Target, a biotin/lipoyl-binding protein from Staphylococcus aureus: MTVVVLLAIGIAGFYFWNKTTSYITTDNAKVNGDQIKIASPASGQIKSLNVKQGDKLDKGDKVATVTVQGQDGETKDMELKMPQKGTIAKLDGMEGSMVQAGNPIAYAYNLDDLYVTANIDEK

Starting design, an 87-residue minibinder: DPDDPNKVNITMGLNDKGKFYIIIFFRGEPFIFLFKDPKKQLKEIVRIVLKIGNISKKKEKELLKLISEKIEKVLKGETVVFDIDVN

In silico complex, binder last:
């Protein structure tokens, strides 16, 4: 039986030195997933934020409405939608906040499509 | 609050395959774990949380009770989101 205490000591040192690859030395429960970023394609103000952390959404579900300025100088509302199925893990935006084009206002993961990073240095 | 430097933010739930997931944020950095039997793996879960947040081991007993309670809610079908102060 392997004792978790020895792993904890090694993991602490490894995390501080190399933050992106530390999962190699943990138990087999750690997984990776591609982060889904929900960003406005245009700069504007977040009019409504229709999700919260932990919400499970399908592709096309509404995440937010952003008010942007159109070419004629009039404002118009643009809906931001989920690009694929996922669970909201973090919100960076809040209602009334300004958002710059391309900056994410929410982050999600598809928790059914997770993978383990290869960590074998031996055959 | 995933960005609060003094808090570990935790999301727990079941995915569509029925597997228990944990998403941990500390200082904006995400960590994702899957567990087959979170009730039997409670100590492992708590120790991972303590390590990620650099939290004193003195809080282990408190966190065992808190996280066990949250796991029970998740097993009933809830998704829970909560913060743990690192002090």
């Amino acid at each position: 039986m392997t004792v978790v205490v020895l792993l904890a000591i090694g993991i602490a040192g490894f995390y501080f030195w190399n933050k992106t690859t530390s999962y190699i030395t943990t138990d087999n429960a750690k997984v990776n997933g591609d982060q889904i970023k929900i960003a406005s394609p245009a700069s504007g103000q977040i009019k409504s934020l229709n999700v919260k952390q932990g919400d499970k959404l399908d592709k096309g579900d509404k995440v937010a409405t952003v008010t942007v300025q159109g070419q004629d100088g009039e404002t118009k509302d643009m809906e931001l939608k989920m690009p694929q199925k996922g669970t909201i893990a973090k919100l960076d935006g809040m209602e009334g906040s300004m958002v710059q084009a391309g900056n994410p206002i929410a982050y999600a993961y598809n928790l059914d499509d997770l993978y383990v990073t290869a960590n074998i240095d031996e055959k | 609050d995933p960005d609060d430097p003094n808090k570990v933010n935790i999301t727990m739930g079941l995915n569509d395959k029925g597997k228990f997931y944990i998403i941990i944020f500390f200082r904006g950095e995400p960590f994702i774990f899957l567990f087959k039997d979170p009730k039997k793996q409670l100590k492992e879960i708590v120790r991972i949380v303590l390590k990620i947040g650099n939290i004193s081991k003195k809080k282990e007993k408190e966190l065992l009770k808190l996280i066990s309670e949250k796991i029970e809610k998740v097993l009933k079908g809830e998704t829970v989101v909560f913060d743990i102060d690192v002090n």

The site spans strands and loops of the target. It combines nonpolar side chains (V31, A89, L111, L114) with Q53, Y109 and charged residues such as K30, K56, K85, K90 and D112. The binder meets it with four strands and nearby loops, and its I32 pairs backbone to backbone with target V31.

All structures and binding effects described here are predicted, not measured. Each round edits the best design so far and is compared with it.

## Round 1: Position 35

What does F to A at position 35 do?

Prediction: The edit is predicted to be neutral and is not kept. Neither side chain on the binder's third strand holds a lasting contact with the target, so the ring seems dispensable here, although the binder settles differently.

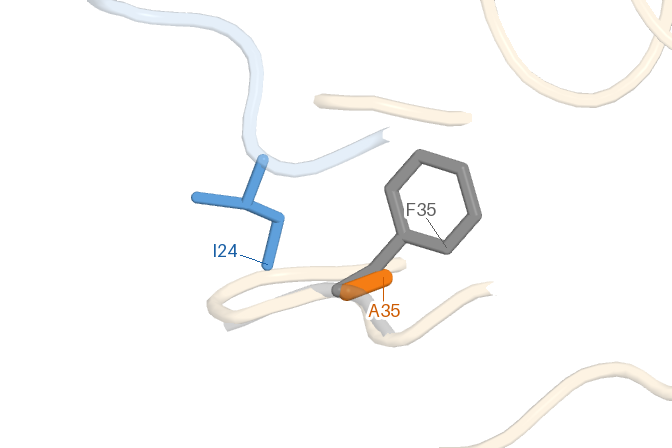
F to A at position 35 near target I24, with the old binder overlaid on the new pose; close-ups show old side chains gray, new ones orange and target residues blue. Only one of the repeated predictions is pictured each time, with dashes for its possible hydrogen bonds; the text goes by what most predictions agree on, which may be fewer bonds.

## Round 2: Position 16

How does D to W at position 16 fare?

Prediction: No real change in binding is computed, and D16 stays. This binder loop residue forms salt bridges with target K56 and K85 but sits near the like-charged D112. As the binder shifts, tryptophan lies against all of these and G86. Its packing and the relief of repulsion may offset the lost salt bridges.

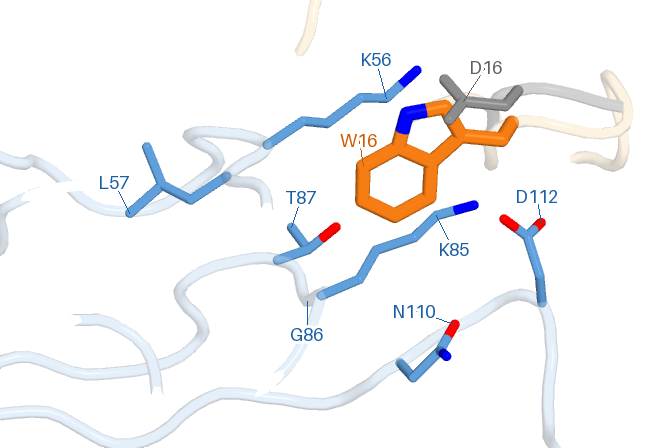
D to W at position 16, with target K56, K85, G86 and D112.

## Round 3: Position 30

What follows from P to D at position 30?

Prediction: This is predicted to impair binding and is dropped. Proline, on the third strand, only grazes target Y109, whereas aspartate hydrogen bonds to it. However, the binder moves and its K17 loses a backbone hydrogen bond to target D112, which may outweigh the gain.

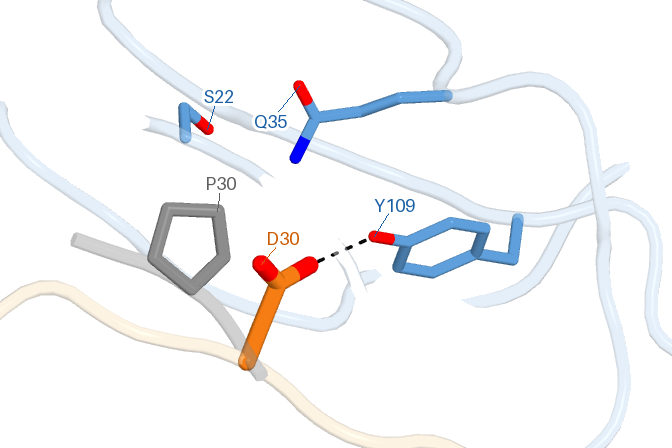
P to D at position 30, with target S22, Q35 and Y109.

## Round 4: Positions 3, 14 and 15

What about D to S at position 3, L to D at 14 and N to H at 15?

Prediction: The set is computed to be unfavorable and is discarded. Binder S3 gives up the salt bridge to target K90, and D14 loses a faint contact with target K56. H15 hydrogen bonds to target K56 and D112 instead of the L111 backbone. With the binder repositioned, its E29 pairs with target K30, but its D16 loses target K85 and its hold on D112. No single edit can be blamed.

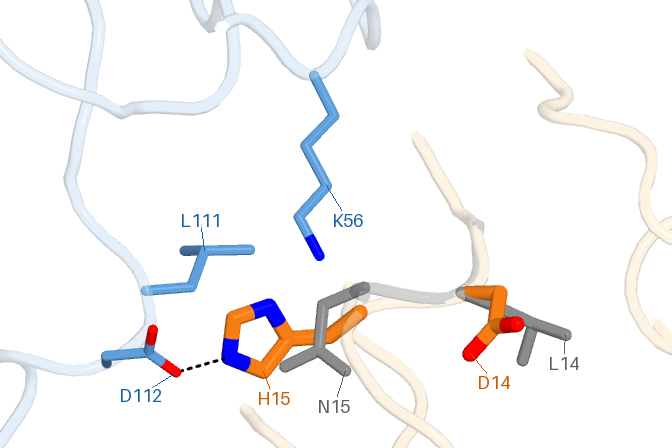
N to H at position 15 and L to D at 14, with target K56, L111 and D112 and the old binder overlaid on the new pose.

## Round 5: Positions 21, 25 and 33

How do Y to F at position 21, F to N at 25 and F to Y at 33 combine?

Prediction: They are predicted to be deleterious and are not retained. Binder F21 still rests on target L111, and Y33 reaches target A29 as well as K30. On the second strand, N25 only brushes target Q53 and A89, where phenylalanine covered A89 and K90. That lost cover is a plausible cause, though it is not isolated.

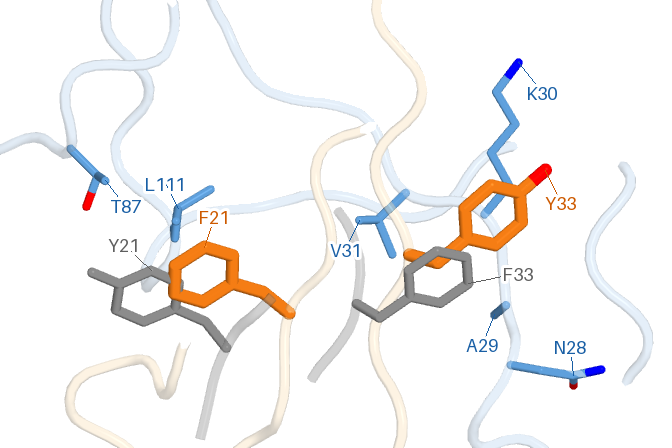
F to Y at position 33 and Y to F at 21, with target A29, K30 and L111.

## Round 6: Positions 11, 33 and 44

What comes of T to I at position 11, F to Y at 33 and E to S at 44?

Prediction: These edits are predicted to improve binding greatly, and all three carry forward. On the first strand, I11 trades a hydrogen bond to target Q53 for packing against Q53 and A89. Y33 again extends to target A29. In the helix, S44 removes a negative charge near target D27. Better nonpolar fit and less repulsion could both contribute.

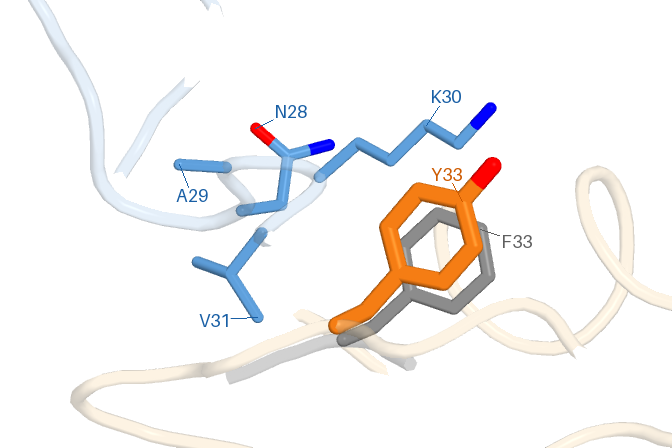
F to Y at position 33, with target N28, A29, K30 and V31.

## Round 7: Position 40

Does K to R at position 40 matter?

Prediction: The computed effect is neutral, so K40 remains. The edit preserves the charge at a helix position where neither side chain engages the target.

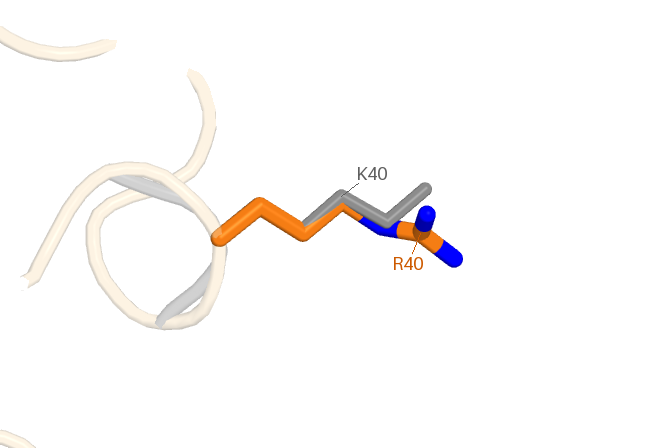
K to R at position 40, with no target residue close enough to draw.

## Round 8: Positions 25, 30 and 35

What happens with F to E at position 25, P to V at 30 and F to Y at 35?

Prediction: The combination is computed to be strongly unfavorable and is dropped. Binder V30 fits against target Y109, and Y35 keeps the contact with N28 that F35 now makes. E25 retains target K90, without a salt bridge, but leaves A89, which binder I23 picks up. Binder P2 also loses K90. Placing a charge beside a nonpolar patch may be the main cost.

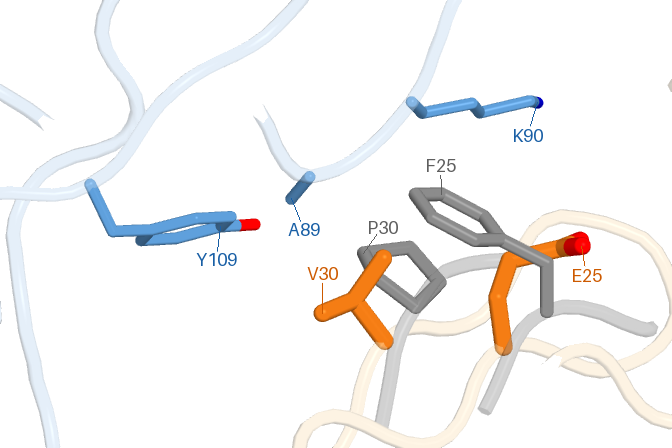
F to E at position 25 and P to V at 30, with target A89, K90 and Y109.

## Round 9: Position 31

What does F to S at position 31 change?

Prediction: Binding is predicted to stay about level, and the edit is not kept. Both side chains on the third strand merely skim target K30, so the ring probably adds little.

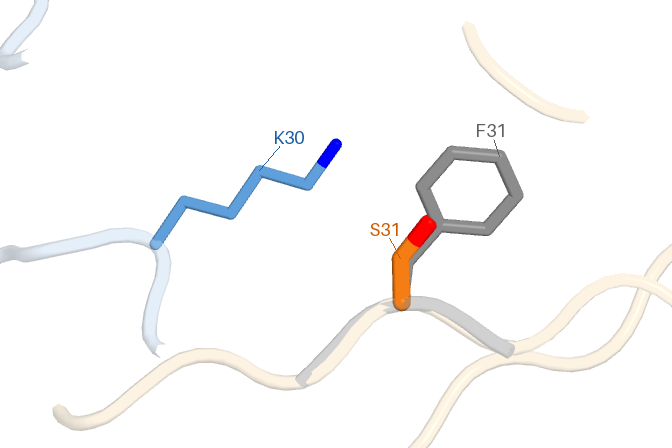
F to S at position 31, with target K30.

## Round 10: Position 48

How does the design respond to I to D at position 48?

Prediction: The edit is predicted to be neutral, leaving I48 in place. In the helix, aspartate turns a glancing contact with target N28 into a hydrogen bond. A bond at this edge of the site may only repay the cost of shedding water.

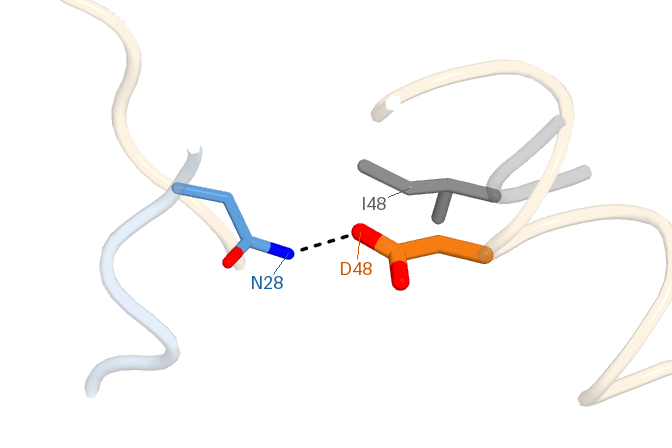
I to D at position 48, with target N28.

## Round 11: Position 21

What is the effect of Y to Q at position 21?

Prediction: It is predicted to impair binding severely, and Y21 stays. Glutamine, on the second strand, still touches target L111, while binder N15 stops packing against target D112. A flexible polar side chain probably covers the leucine less well than a broad ring.

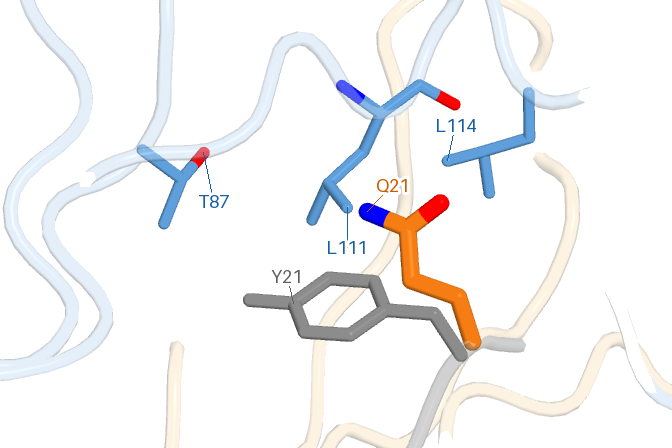
Y to Q at position 21, with target T87, L111 and L114.

## Round 12: Position 36

Does K to Y at position 36 make a difference?

Prediction: The computed result is essentially unchanged, and K36 is retained. The loop lysine has no persistent partner on the target, and tyrosine only grazes target D27.

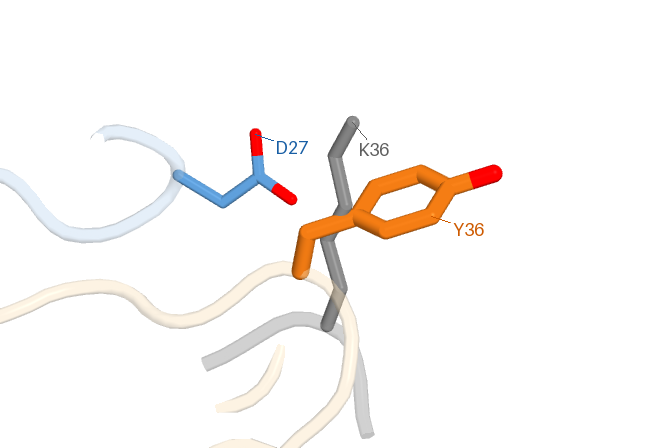
K to Y at position 36, with target D27.

## Round 13: Positions 48, 52 and 79

What do I to R at position 48, I to N at 52 and T to V at 79 do?

Prediction: The group is predicted to be deleterious and is set aside. Binder R48 loses a light touch on target N28, position 52 stays clear of the target, and V79 keeps the loop's contact with target G54. These contacts explain little. Replacing two helix isoleucines might disturb the binder's own packing, and it does sit differently.

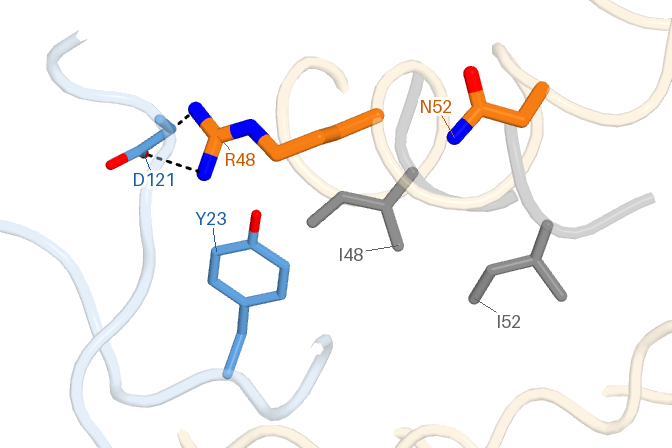
I to R at position 48 and I to N at 52, with target Y23 and D121 and the old binder overlaid on the new pose.

## Round 14: Positions 25, 34 and 41

How do F to Y at position 25, L to F at 34 and Q to G at 41 fare?

Prediction: Together they are predicted to be neutral, and none is kept. Binder Y25 preserves the aromatic cover of target A89 and K90. F34 keeps target L114 and gains L111, but loses V31 and a backbone hydrogen bond to A29. G41 gives up faint contacts with target D27 and N28. The gains and losses may cancel.

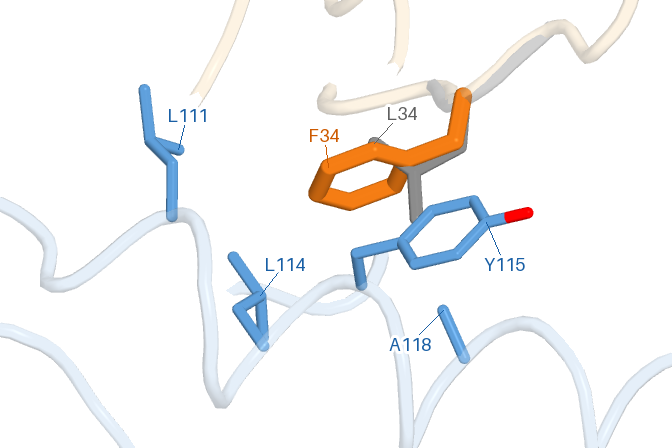
L to F at position 34, with target L111, L114, Y115 and A118 and the old binder overlaid on the new pose.

## Round 15: Position 21

What about Y to E at position 21?

Prediction: This is computed to be highly unfavorable and is discarded. The complex cannot be modelled reliably, so the new contacts are unknown. As with glutamine, the result suggests that target L111 needs a large, mostly nonpolar partner.

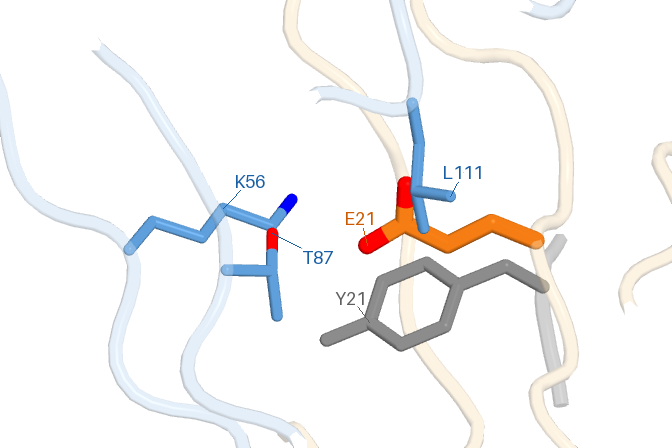
Y to E at position 21, with target K56, T87 and L111.

## Round 16: Positions 25, 34 and 81

What results from F to H at position 25, L to F at 34 and V to L at 81?

Prediction: A large impairment of binding is predicted, so the set is dropped. Binder H25 still meets target A89 and K90, and L81, on the fourth strand, still meets Q53. F34 adds target L111 but again loses the backbone bond to A29. Since F34 was tolerated in round 14, the more polar H25 or the bulkier L81 is suspect, though the contacts cannot settle it.

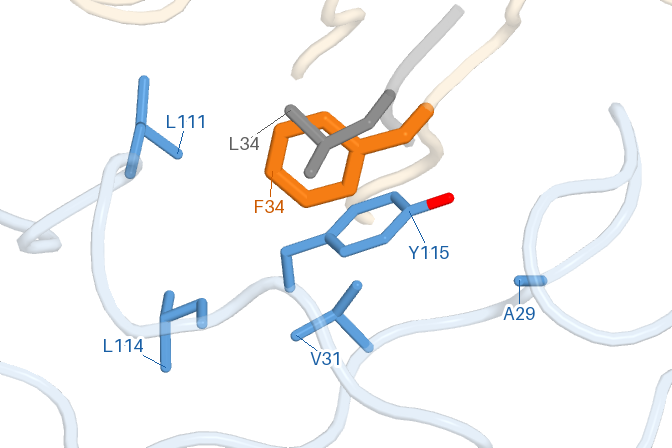
L to F at position 34, with target A29, V31, L111 and L114.

## Round 17: Positions 2, 16 and 36

What follows from P to R at position 2, D to S at 16 and K to R at 36?

Prediction: These loop edits are computed to be unfavorable and are not retained. Binder R2 leaves target K90 to hydrogen bond with the backbone of L91 and D92, and R36 gains a backbone bond to target D27. S16 hydrogen bonds to target D112 but forfeits the salt bridges to K56 and K85. Unlike tryptophan, serine offers little packing in exchange, which may contribute.

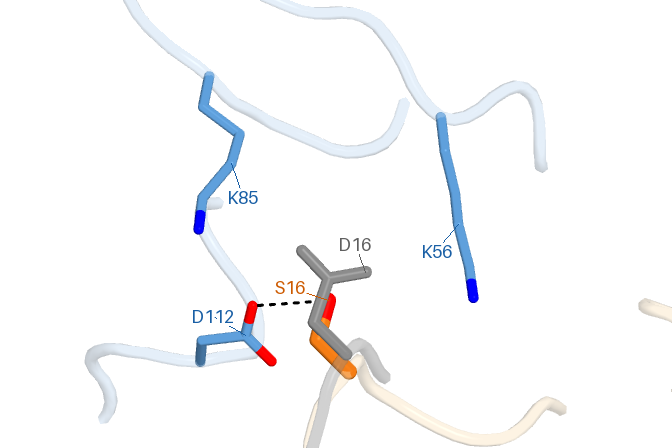
D to S at position 16, with target K56, K85 and D112.

## Round 18: Position 19

What does K to E at position 19 do?

Prediction: The edit is predicted to be beneficial and joins the best design so far. Neither side chain on the second strand holds a contact with the target, although binder K17 now packs against target D112. The charge reversal may steady the neighboring loop or suit the target's lysines, but the contacts do not establish why.

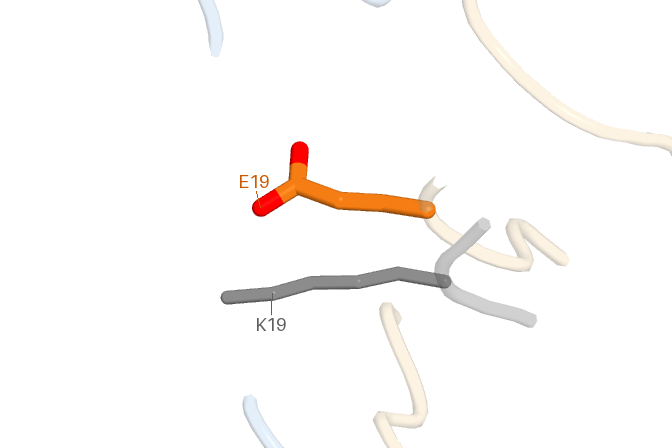
K to E at position 19, with no target residue close enough to draw.

## Round 19: Positions 10, 27 and 40

How do I to P at position 10, R to M at 27 and K to R at 40 combine?

Prediction: They are predicted to impair binding and are dropped. None of these binder positions engages the target, and binder K36 and Q41 even gain hydrogen bonds to target D27. R40 alone was neutral earlier. P10 may disrupt the first strand, because proline lacks a backbone hydrogen bond donor.

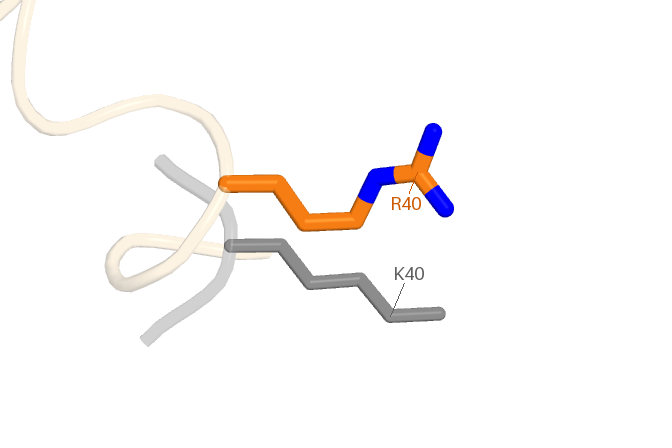
K to R at position 40, with no target residue close enough to draw.

## The resulting design

The best design overall carries T to I at position 11, K to E at 19, F to Y at 33 and E to S at 44. It is predicted to bind far better than the start, with a confidently modelled interface.

Final sequence: DPDDPNKVNIIMGLNDKGEFYIIIFFRGEPFIYLFKDPKKQLKSIVRIVLKIGNISKKKEKELLKLISEKIEKVLKGETVVFDIDVN

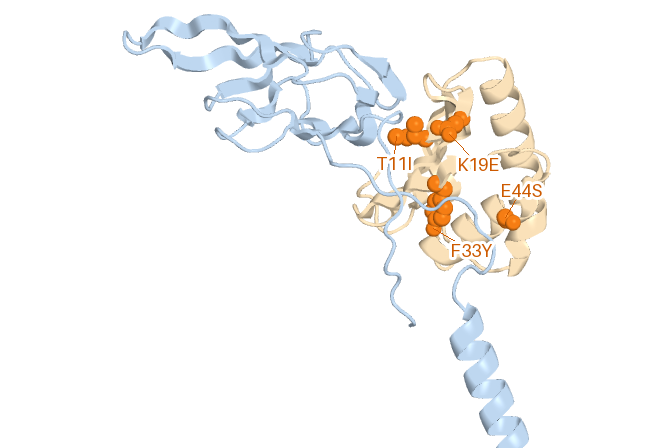
The final complex, with the target pale blue, the binder pale orange and side chains that differ from the start as orange spheres.

## What this target wants

The predictions favor broad nonpolar cover from the binder's strands. The clearest case is Y21 against target L111, which binder I23 also contacts. Position 25 appears to need phenylalanine or tyrosine over target A89 and K90. Binder I32 and L34 supply backbone pairing and aliphatic packing around target V31. I11, Y33 and S44 are favored as a group, adding packing and removing an acid near target D27.

Around this core, binder D3 and D16 pair with target lysines, though a large ring can stand in at position 16. Binder N15 and K17 hold the target's L111 and D112 loop, and glutamate is favored over lysine at position 19.

The predictions argue against glutamine or glutamate at position 21, aspartate at 30 and, less certainly, more polar replacements at 25 or proline at 10. Extra hydrogen bonds at the rim bring no predicted gain by themselves.